Client: The target is a bacterial GntR family transcriptional regulator.

Its sequence is: MLLNISHVDGVPIYFQIAREIKHSIAVGSLRPGEQLPSVREIAAQITVNPNTVAKAYRELEAEGIVETRRGTGTFVSEQRVAISREERAQMVGKLIDRALDEANHLRMDKSELKRLFLERIRAFKRESEENREAGK

The starting minibinder is: SEEGDSPAERRAKAKMRWAMGQLYMRAKERGVSRETLRELAQIMMEAFGATLEELERMYARMKELIEADLAQ

Structure prediction before any mutation:
């Protein structure tokens, strides 16, 4: 598993680990029922205290995103926990806010920004239509 | 301590701690000072073992620190 962790950016390491795993699940790199590396394996891979990795795994487990099977390991949950409409909006909204902050720093015109977002949405919709048609 | 917590209570606490982390990331992106970010991170680490009521107060305290930093 590839984890992009920074030891120097000040972001708490446990949060970075949890965020990387959530992202891998969201994009399909980790699938339901797939086994995660052990706490010890991750700690060795990214050179952190095992307790920090355990904390991240515990947070994911509390949210129902992963399940620990005693004596066997930690697995991506087979029981899909519904991500609420509010949670989805919050996750995407935070990324949009970051983009808007950058656009403000670059002094982008509001009309140019609106046009850019519409272009990106159109591209997203075309890909969704292709996937739906291909799945038929 | 999460010893008496139901699965729903544990999930609610974990979601609150996740929201605190997102608040930290947003503060960092908006240029909050390094000293304030350090204090926010300390609050995030103190959040482990907190009750839901304590987590709500910690979240509010983080917002206050961010607002004070950005007002300068």

Consultant: All structures and binding outcomes here are computed predictions, not measurements.

Client: Can the F48Y mutant out-bind the starting design?

Consultant: No, it is predicted to fall far short. The binder's Phe48, in a loop, rests against the target's Tyr14, Lys55 and Glu59. Tyrosine only adds a hydroxyl, yet the mutant cannot be placed reliably on the target. That spot may have little tolerance for a polar group.

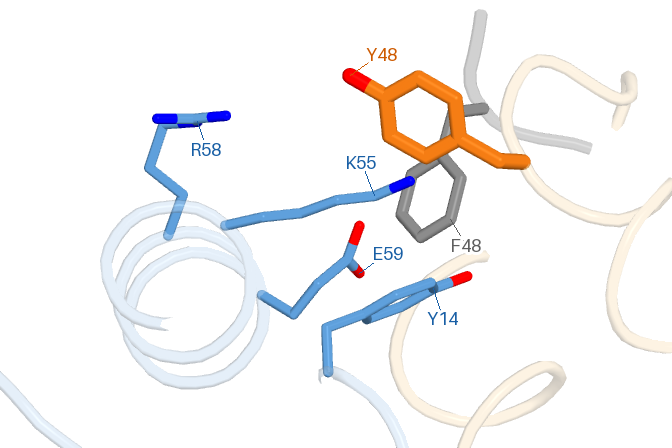
F48Y beside target Tyr14, Lys55, Arg58 and Glu59, with the old side chain gray, the new one orange and target residues blue. The close-ups each come from a single predicted structure, whose polar contacts are dashed; the text goes by what most predictions agree on, which may be fewer bonds.

Client: Is R17K deleterious to binding?

Consultant: Yes, severely so in the prediction. Arg17, on the binder's first helix, forms a salt bridge with target Glu59. Lysine keeps the charge, but no dependable complex emerges, suggesting that arginine's reach and broad charged head matter.

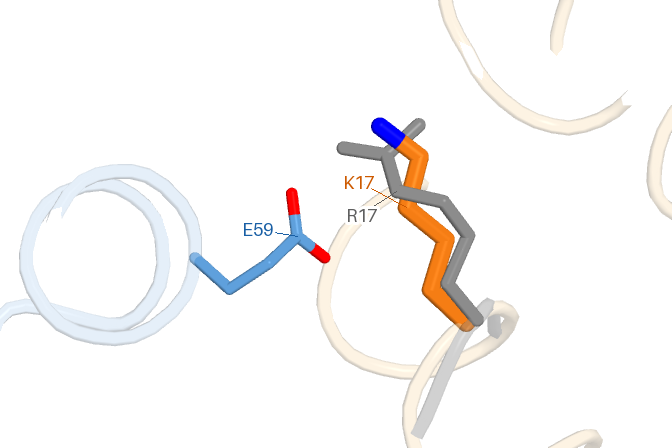
R17K laid onto the earlier design's pose, near target Glu59.

Client: How does K15R alter the interaction?

Consultant: The predicted interaction is enhanced, making this the best design so far. Lys15, on the binder's first helix, only grazes target Glu63, while arginine brushes both Glu63 and Val81. Its longer reach may help, though such light contacts explain little.

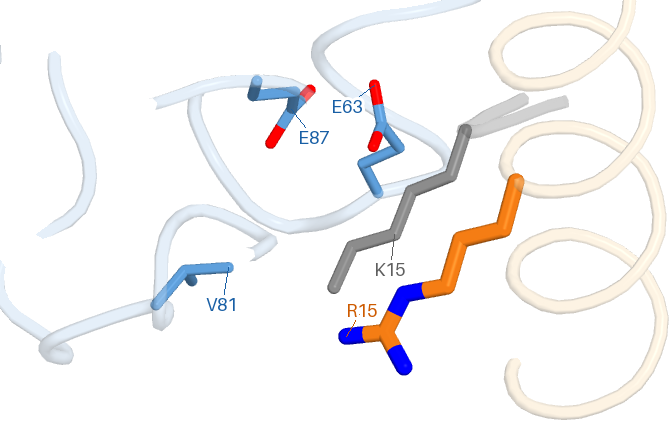
K15R with target Glu63, Val81 and Glu87.

Client: With K15R in place, does A41L strengthen binding?

Consultant: No, predicted binding gets much weaker. Ala41, on the binder's second helix, sits against Pro12 in a target loop. With leucine the binding arrangement becomes uncertain, probably because there is room for little more than a methyl group.

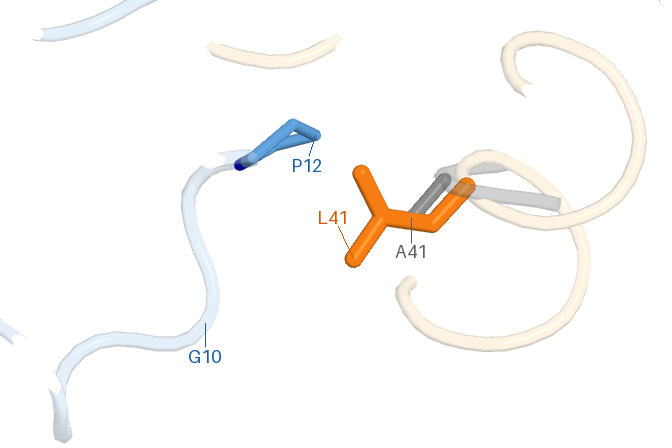
A41L laid onto the earlier design's pose, near target Gly10 and Pro12.

Client: Would M44Y likely compromise the binder's hold?

Consultant: Yes, it is expected to compromise it badly. Met44, on the binder's second helix, nestles among the target's Pro12, Tyr14 and Phe15. The tyrosine mutant has no trustworthy placement. A flexible chain can presumably follow the contours of those rings better than a rigid one.

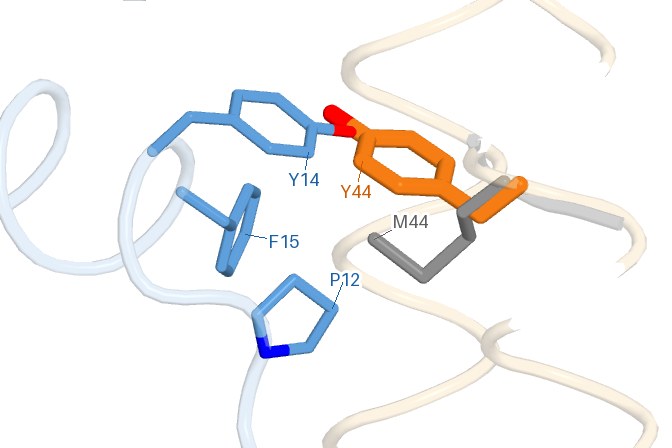
M44Y laid onto the earlier design's pose, among target Pro12, Tyr14 and Phe15.

Client: Can Q22K out-bind the best design so far?

Consultant: No, it is a predicted tie, so the swap is not kept. Gln22, on the binder's first helix, leans on target Gln90. Lysine instead skims the target's Phe15, Ser84, Glu86 and Glu87, forming no salt bridge with either glutamate. The exchange of contacts seems to be an even one.

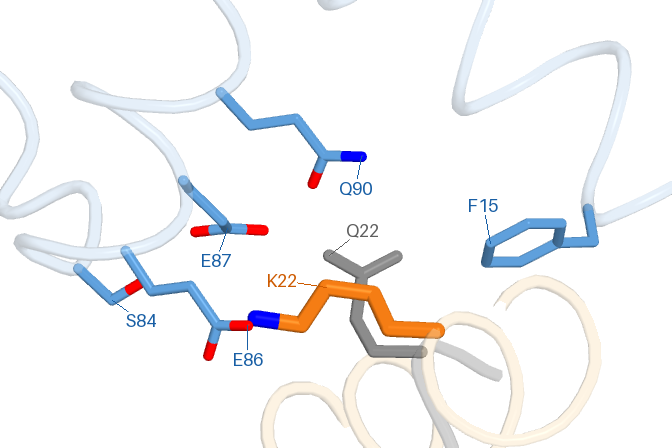
Q22K with target Phe15, Ser84, Glu86, Glu87 and Gln90.

Client: Is M25Q deleterious?

Consultant: Yes, the predicted loss is large. Met25, on the binder's first helix, lies against the target's Val11, Phe15 and Arg19. Glutamine is similar in length but polar, and leaves the docking unresolved. This largely greasy patch appears to need a nonpolar partner.

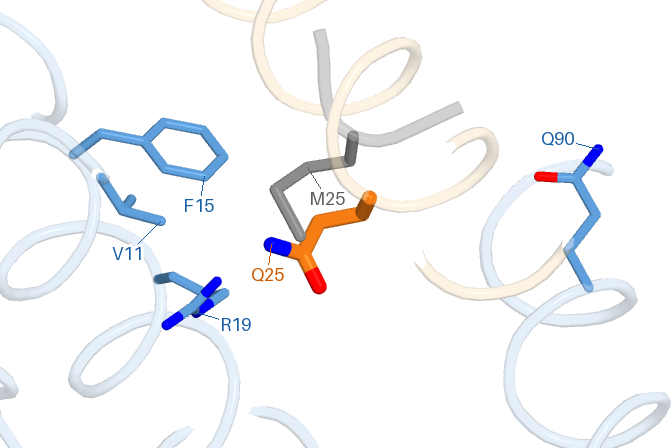
M25Q with target Val11, Phe15, Arg19 and Gln90.

Client: What does E29Y do to the interaction?

Consultant: The modelled interaction is diminished. Glu29, on the binder's first helix, is close to the target's Asp97, another negative charge. Tyrosine removes that pairing and hydrogen-bonds to Asp97. This looks favorable, so the contacts do not explain the decline.

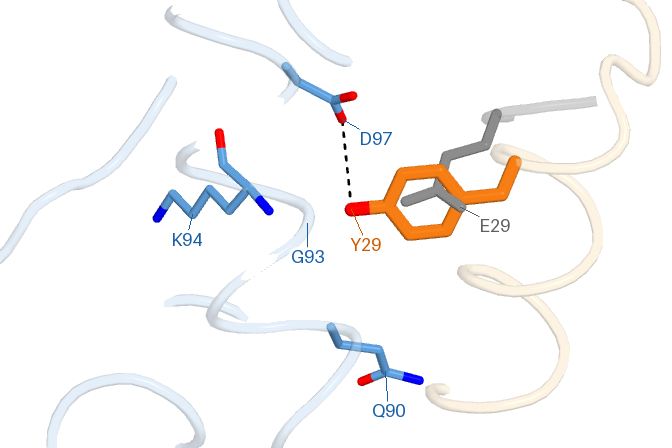
E29Y with target Gln90, Gly93, Lys94 and Asp97.

Client: Does W18F strengthen binding?

Consultant: No, predicted binding stays about the same, and tryptophan is retained. Trp18, on the binder's first helix, touches the target's Phe15, Ala18, Arg19, Lys22 and Glu87, and hydrogen-bonds to Glu87. Phenylalanine meets the same residues without that bond, so aromatic packing seems to be what counts.

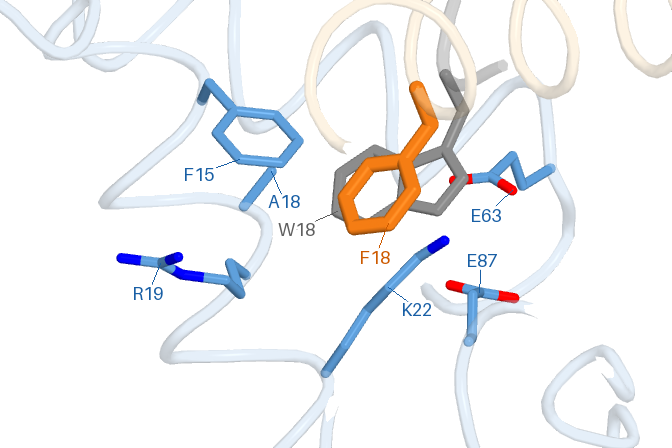
W18F among target Phe15, Ala18, Arg19, Lys22, Glu63 and Glu87.

Client: Would F48L likely compromise the hold?

Consultant: Yes, the hold is predicted to loosen. Leucine in this binder loop still meets the target's Tyr14 and Lys55, but loses phenylalanine's contact with Glu59. It stays nonpolar, yet apparently covers less of the site than the flat ring does.

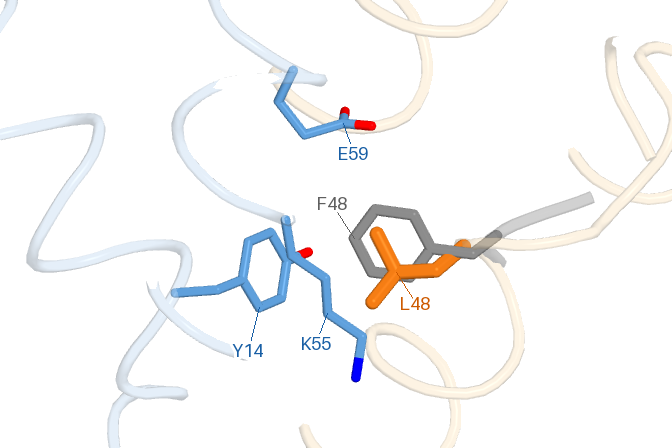
F48L with target Tyr14, Lys55 and Glu59.

Client: Can Q22E out-bind the best design so far?

Consultant: Yes, it is predicted to, and it joins K15R in the new best design so far. The binder's Gln22 rests on target Gln90, whereas glutamate lies against target Phe15 and forms a salt bridge with target Arg19. A negative charge plausibly suits this position because that arginine is within reach.

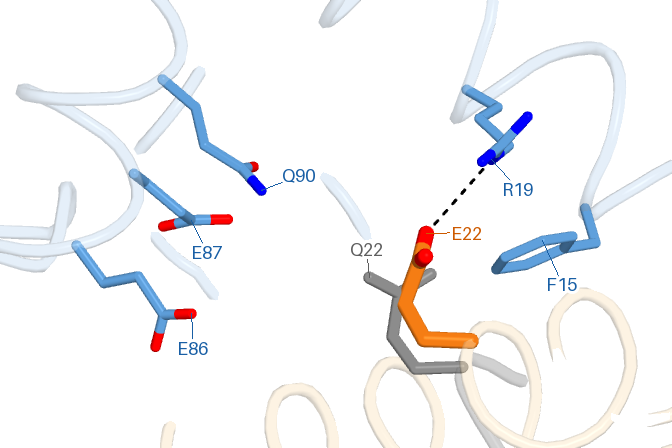
Q22E with target Phe15, Arg19, Glu86, Glu87 and Gln90.

Client: Is M25Q deleterious now that the binder carries Glu22?

Consultant: Yes, the predicted damage is again heavy. Glutamine hydrogen-bonds to target Arg19 but gives up methionine's packing against the target's Val11, Phe15 and Arg19. The binder's Glu22 also loses its salt bridge and its contact with target Phe15, and the binder's Lys28 leaves target Val11. The new bond seems poor compensation for the nonpolar fit.

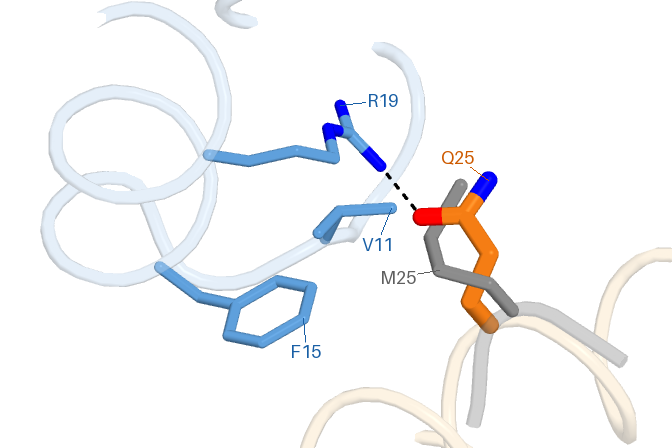
M25Q with target Val11, Phe15 and Arg19.

Client: How does K28Q alter the interaction?

Consultant: It leaves predicted binding essentially unaltered, so lysine stays. Lys28, on the binder's first helix, touches target Val11, while glutamine hydrogen-bonds to the backbone of target Asp9. The binder's Tyr24 gains contact with target Gly10, and its Met45 with target Lys55, but its Glu22 parts from the target's Phe15 and Arg19. These gains and losses may cancel.

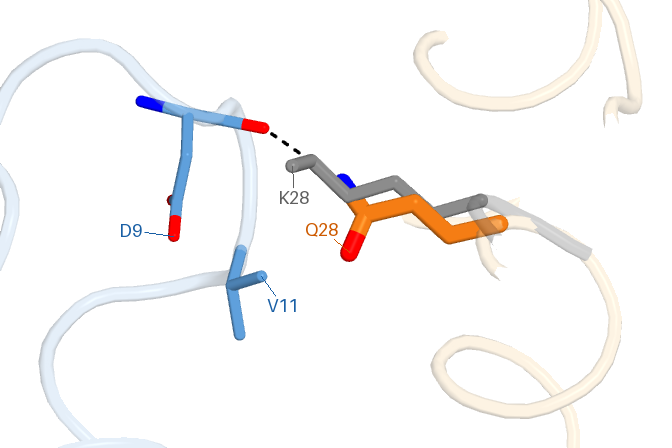
K28Q with target Asp9 and Val11.

Client: Does E22T strengthen binding?

Consultant: No, modelled binding becomes far weaker. The binder loses glutamate's salt bridge to target Arg19 and its contact with target Phe15, leaving a backbone hydrogen bond to target Gln90. Its Tyr24 gains target Gly10, while its Arg11 slips off target Ala62. The K28Q mutant loses the same bridge and still ties, so threonine's short, branched shape, which suits helices poorly, may also contribute.

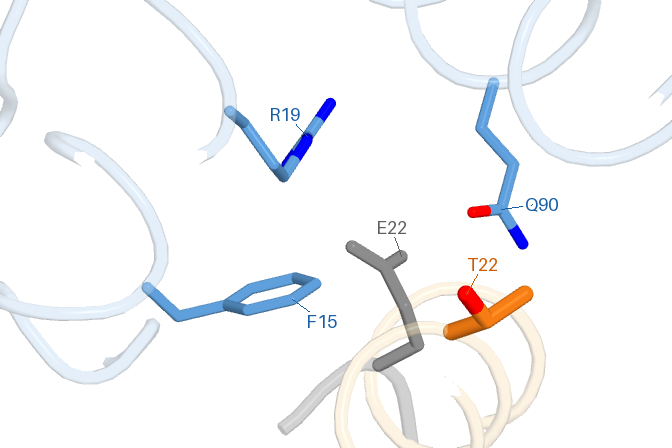
E22T with target Phe15, Arg19 and Gln90.

Client: Would Y24R likely compromise the hold?

Consultant: Yes, a sharp loss is predicted. Tyr24, on the binder's first helix, lies against target Val11 and hydrogen-bonds to the backbone of target Gly10. With arginine, no convincing bound structure is found. Arginine can donate hydrogen bonds too, but probably cannot replace a ring that both packs and holds a hydroxyl in position.

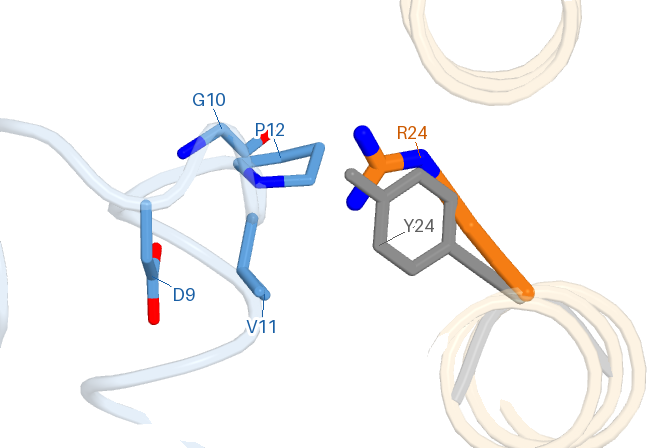
Y24R laid onto the earlier design's pose, near target Asp9, Gly10, Val11 and Pro12.

Client: Can G21M out-bind the best design so far?

Consultant: No, it falls well short in the prediction. Gly21, on the binder's first helix, makes only faint contact with target Phe15, and methionine leaves the binder's placement in doubt. Having no side chain may be what lets the helix approach that ring closely.

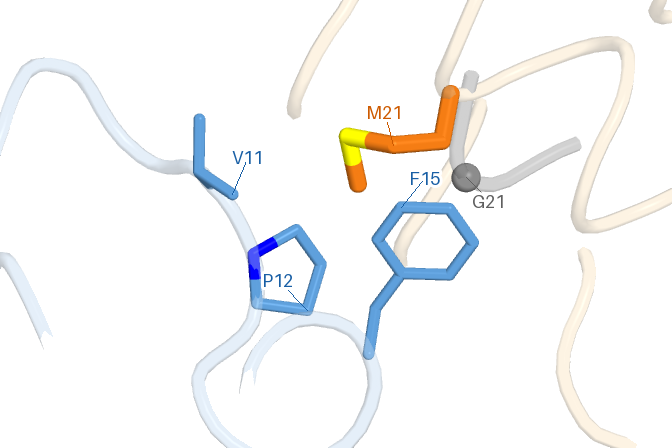
G21M with target Val11, Pro12 and Phe15.

Client: Is F48V deleterious?

Consultant: Yes, strongly, by the prediction. Valine keeps contact with target Lys55 but loses the target's Tyr14 and Glu59. The binder's Arg11 trades contact with target Ala62 for a hydrogen bond to the backbone of target Glu63. Its Lys28 also leaves target Val11, and its Met44 leaves target Tyr14. Valine seems too small here, with effects spreading across the interface.

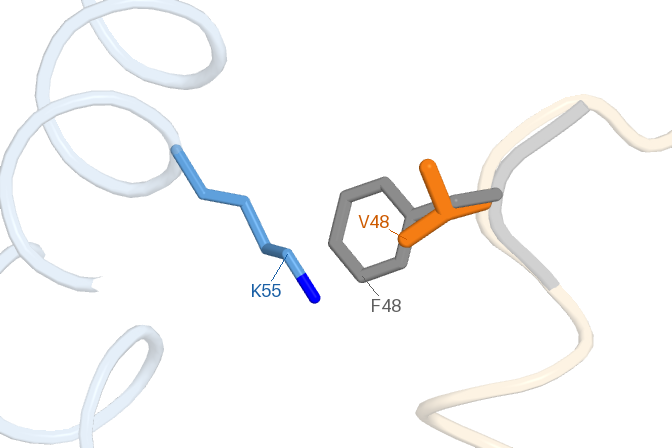
F48V near target Lys55, with the old binder laid onto the new pose.

Client: How does M44L change the interaction?

Consultant: The computed interaction is greatly diminished. Methionine fits among the target's Pro12, Tyr14 and Phe15, whereas the leucine mutant yields no credible complex. Taken with M44Y, this suggests that the site needs a slender, unbranched chain as well as nonpolar character.

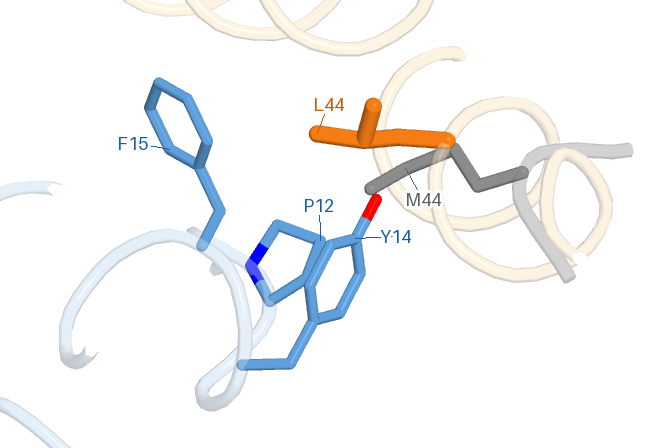
M44L with target Pro12, Tyr14 and Phe15.

Client: Does F48H strengthen binding?

Consultant: No, it is predicted to weaken it greatly. Histidine keeps phenylalanine's contacts with the target's Tyr14, Lys55 and Glu59, and adds hydrogen bonds to Tyr14 and Lys55. However, the binder's Arg11 loses target Ala62, and its Met44 loses target Tyr14. Together, the swaps at this position suggest that it needs a ring that is both large and nonpolar.

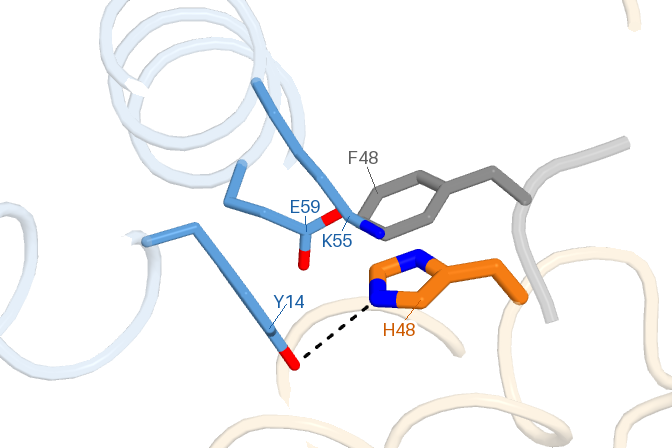
F48H with target Tyr14, Lys55 and Glu59.

Client: Which design is best overall?

Consultant: The one carrying K15R and Q22E. It is predicted to bind far better than the starting design, and its interface is modelled with confidence.

Its sequence is: SEEGDSPAERRAKARMRWAMGELYMRAKERGVSRETLRELAQIMMEAFGATLEELERMYARMKELIEADLAQ

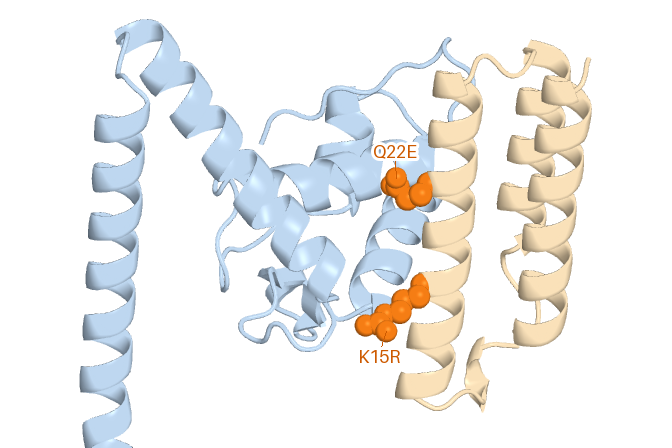
The final complex, with the target pale blue, the binder pale orange and the changed side chains, Arg15 and Glu22, as orange spheres.

Client: What does this target want from a binder?

Consultant: The predictions favor a closely fitted, mostly nonpolar core over the target's Val11, Pro12, Tyr14 and Phe15. On the binder, that means flexible methionines at 25 and 44, phenylalanine at 48, and tyrosine at 24 to reach the backbone of target Gly10. Binder position 18 accepts tryptophan or phenylalanine, while Gly21 and Ala41 are best left small.

Around that core, they favor the binder's Arg17 paired with target Glu59, its Glu22 paired with target Arg19, and its Arg15 beside target Glu63. Binder position 28 takes lysine or glutamine about equally well.

They disfavor added bulk at binder positions 21 and 41, branched or ring side chains at 44, and smaller or more polar ones at 48. Even a conservative swap such as R17K can be costly, and the hydrogen bonds gained by M25Q, E29Y and F48H all come with weaker predicted binding.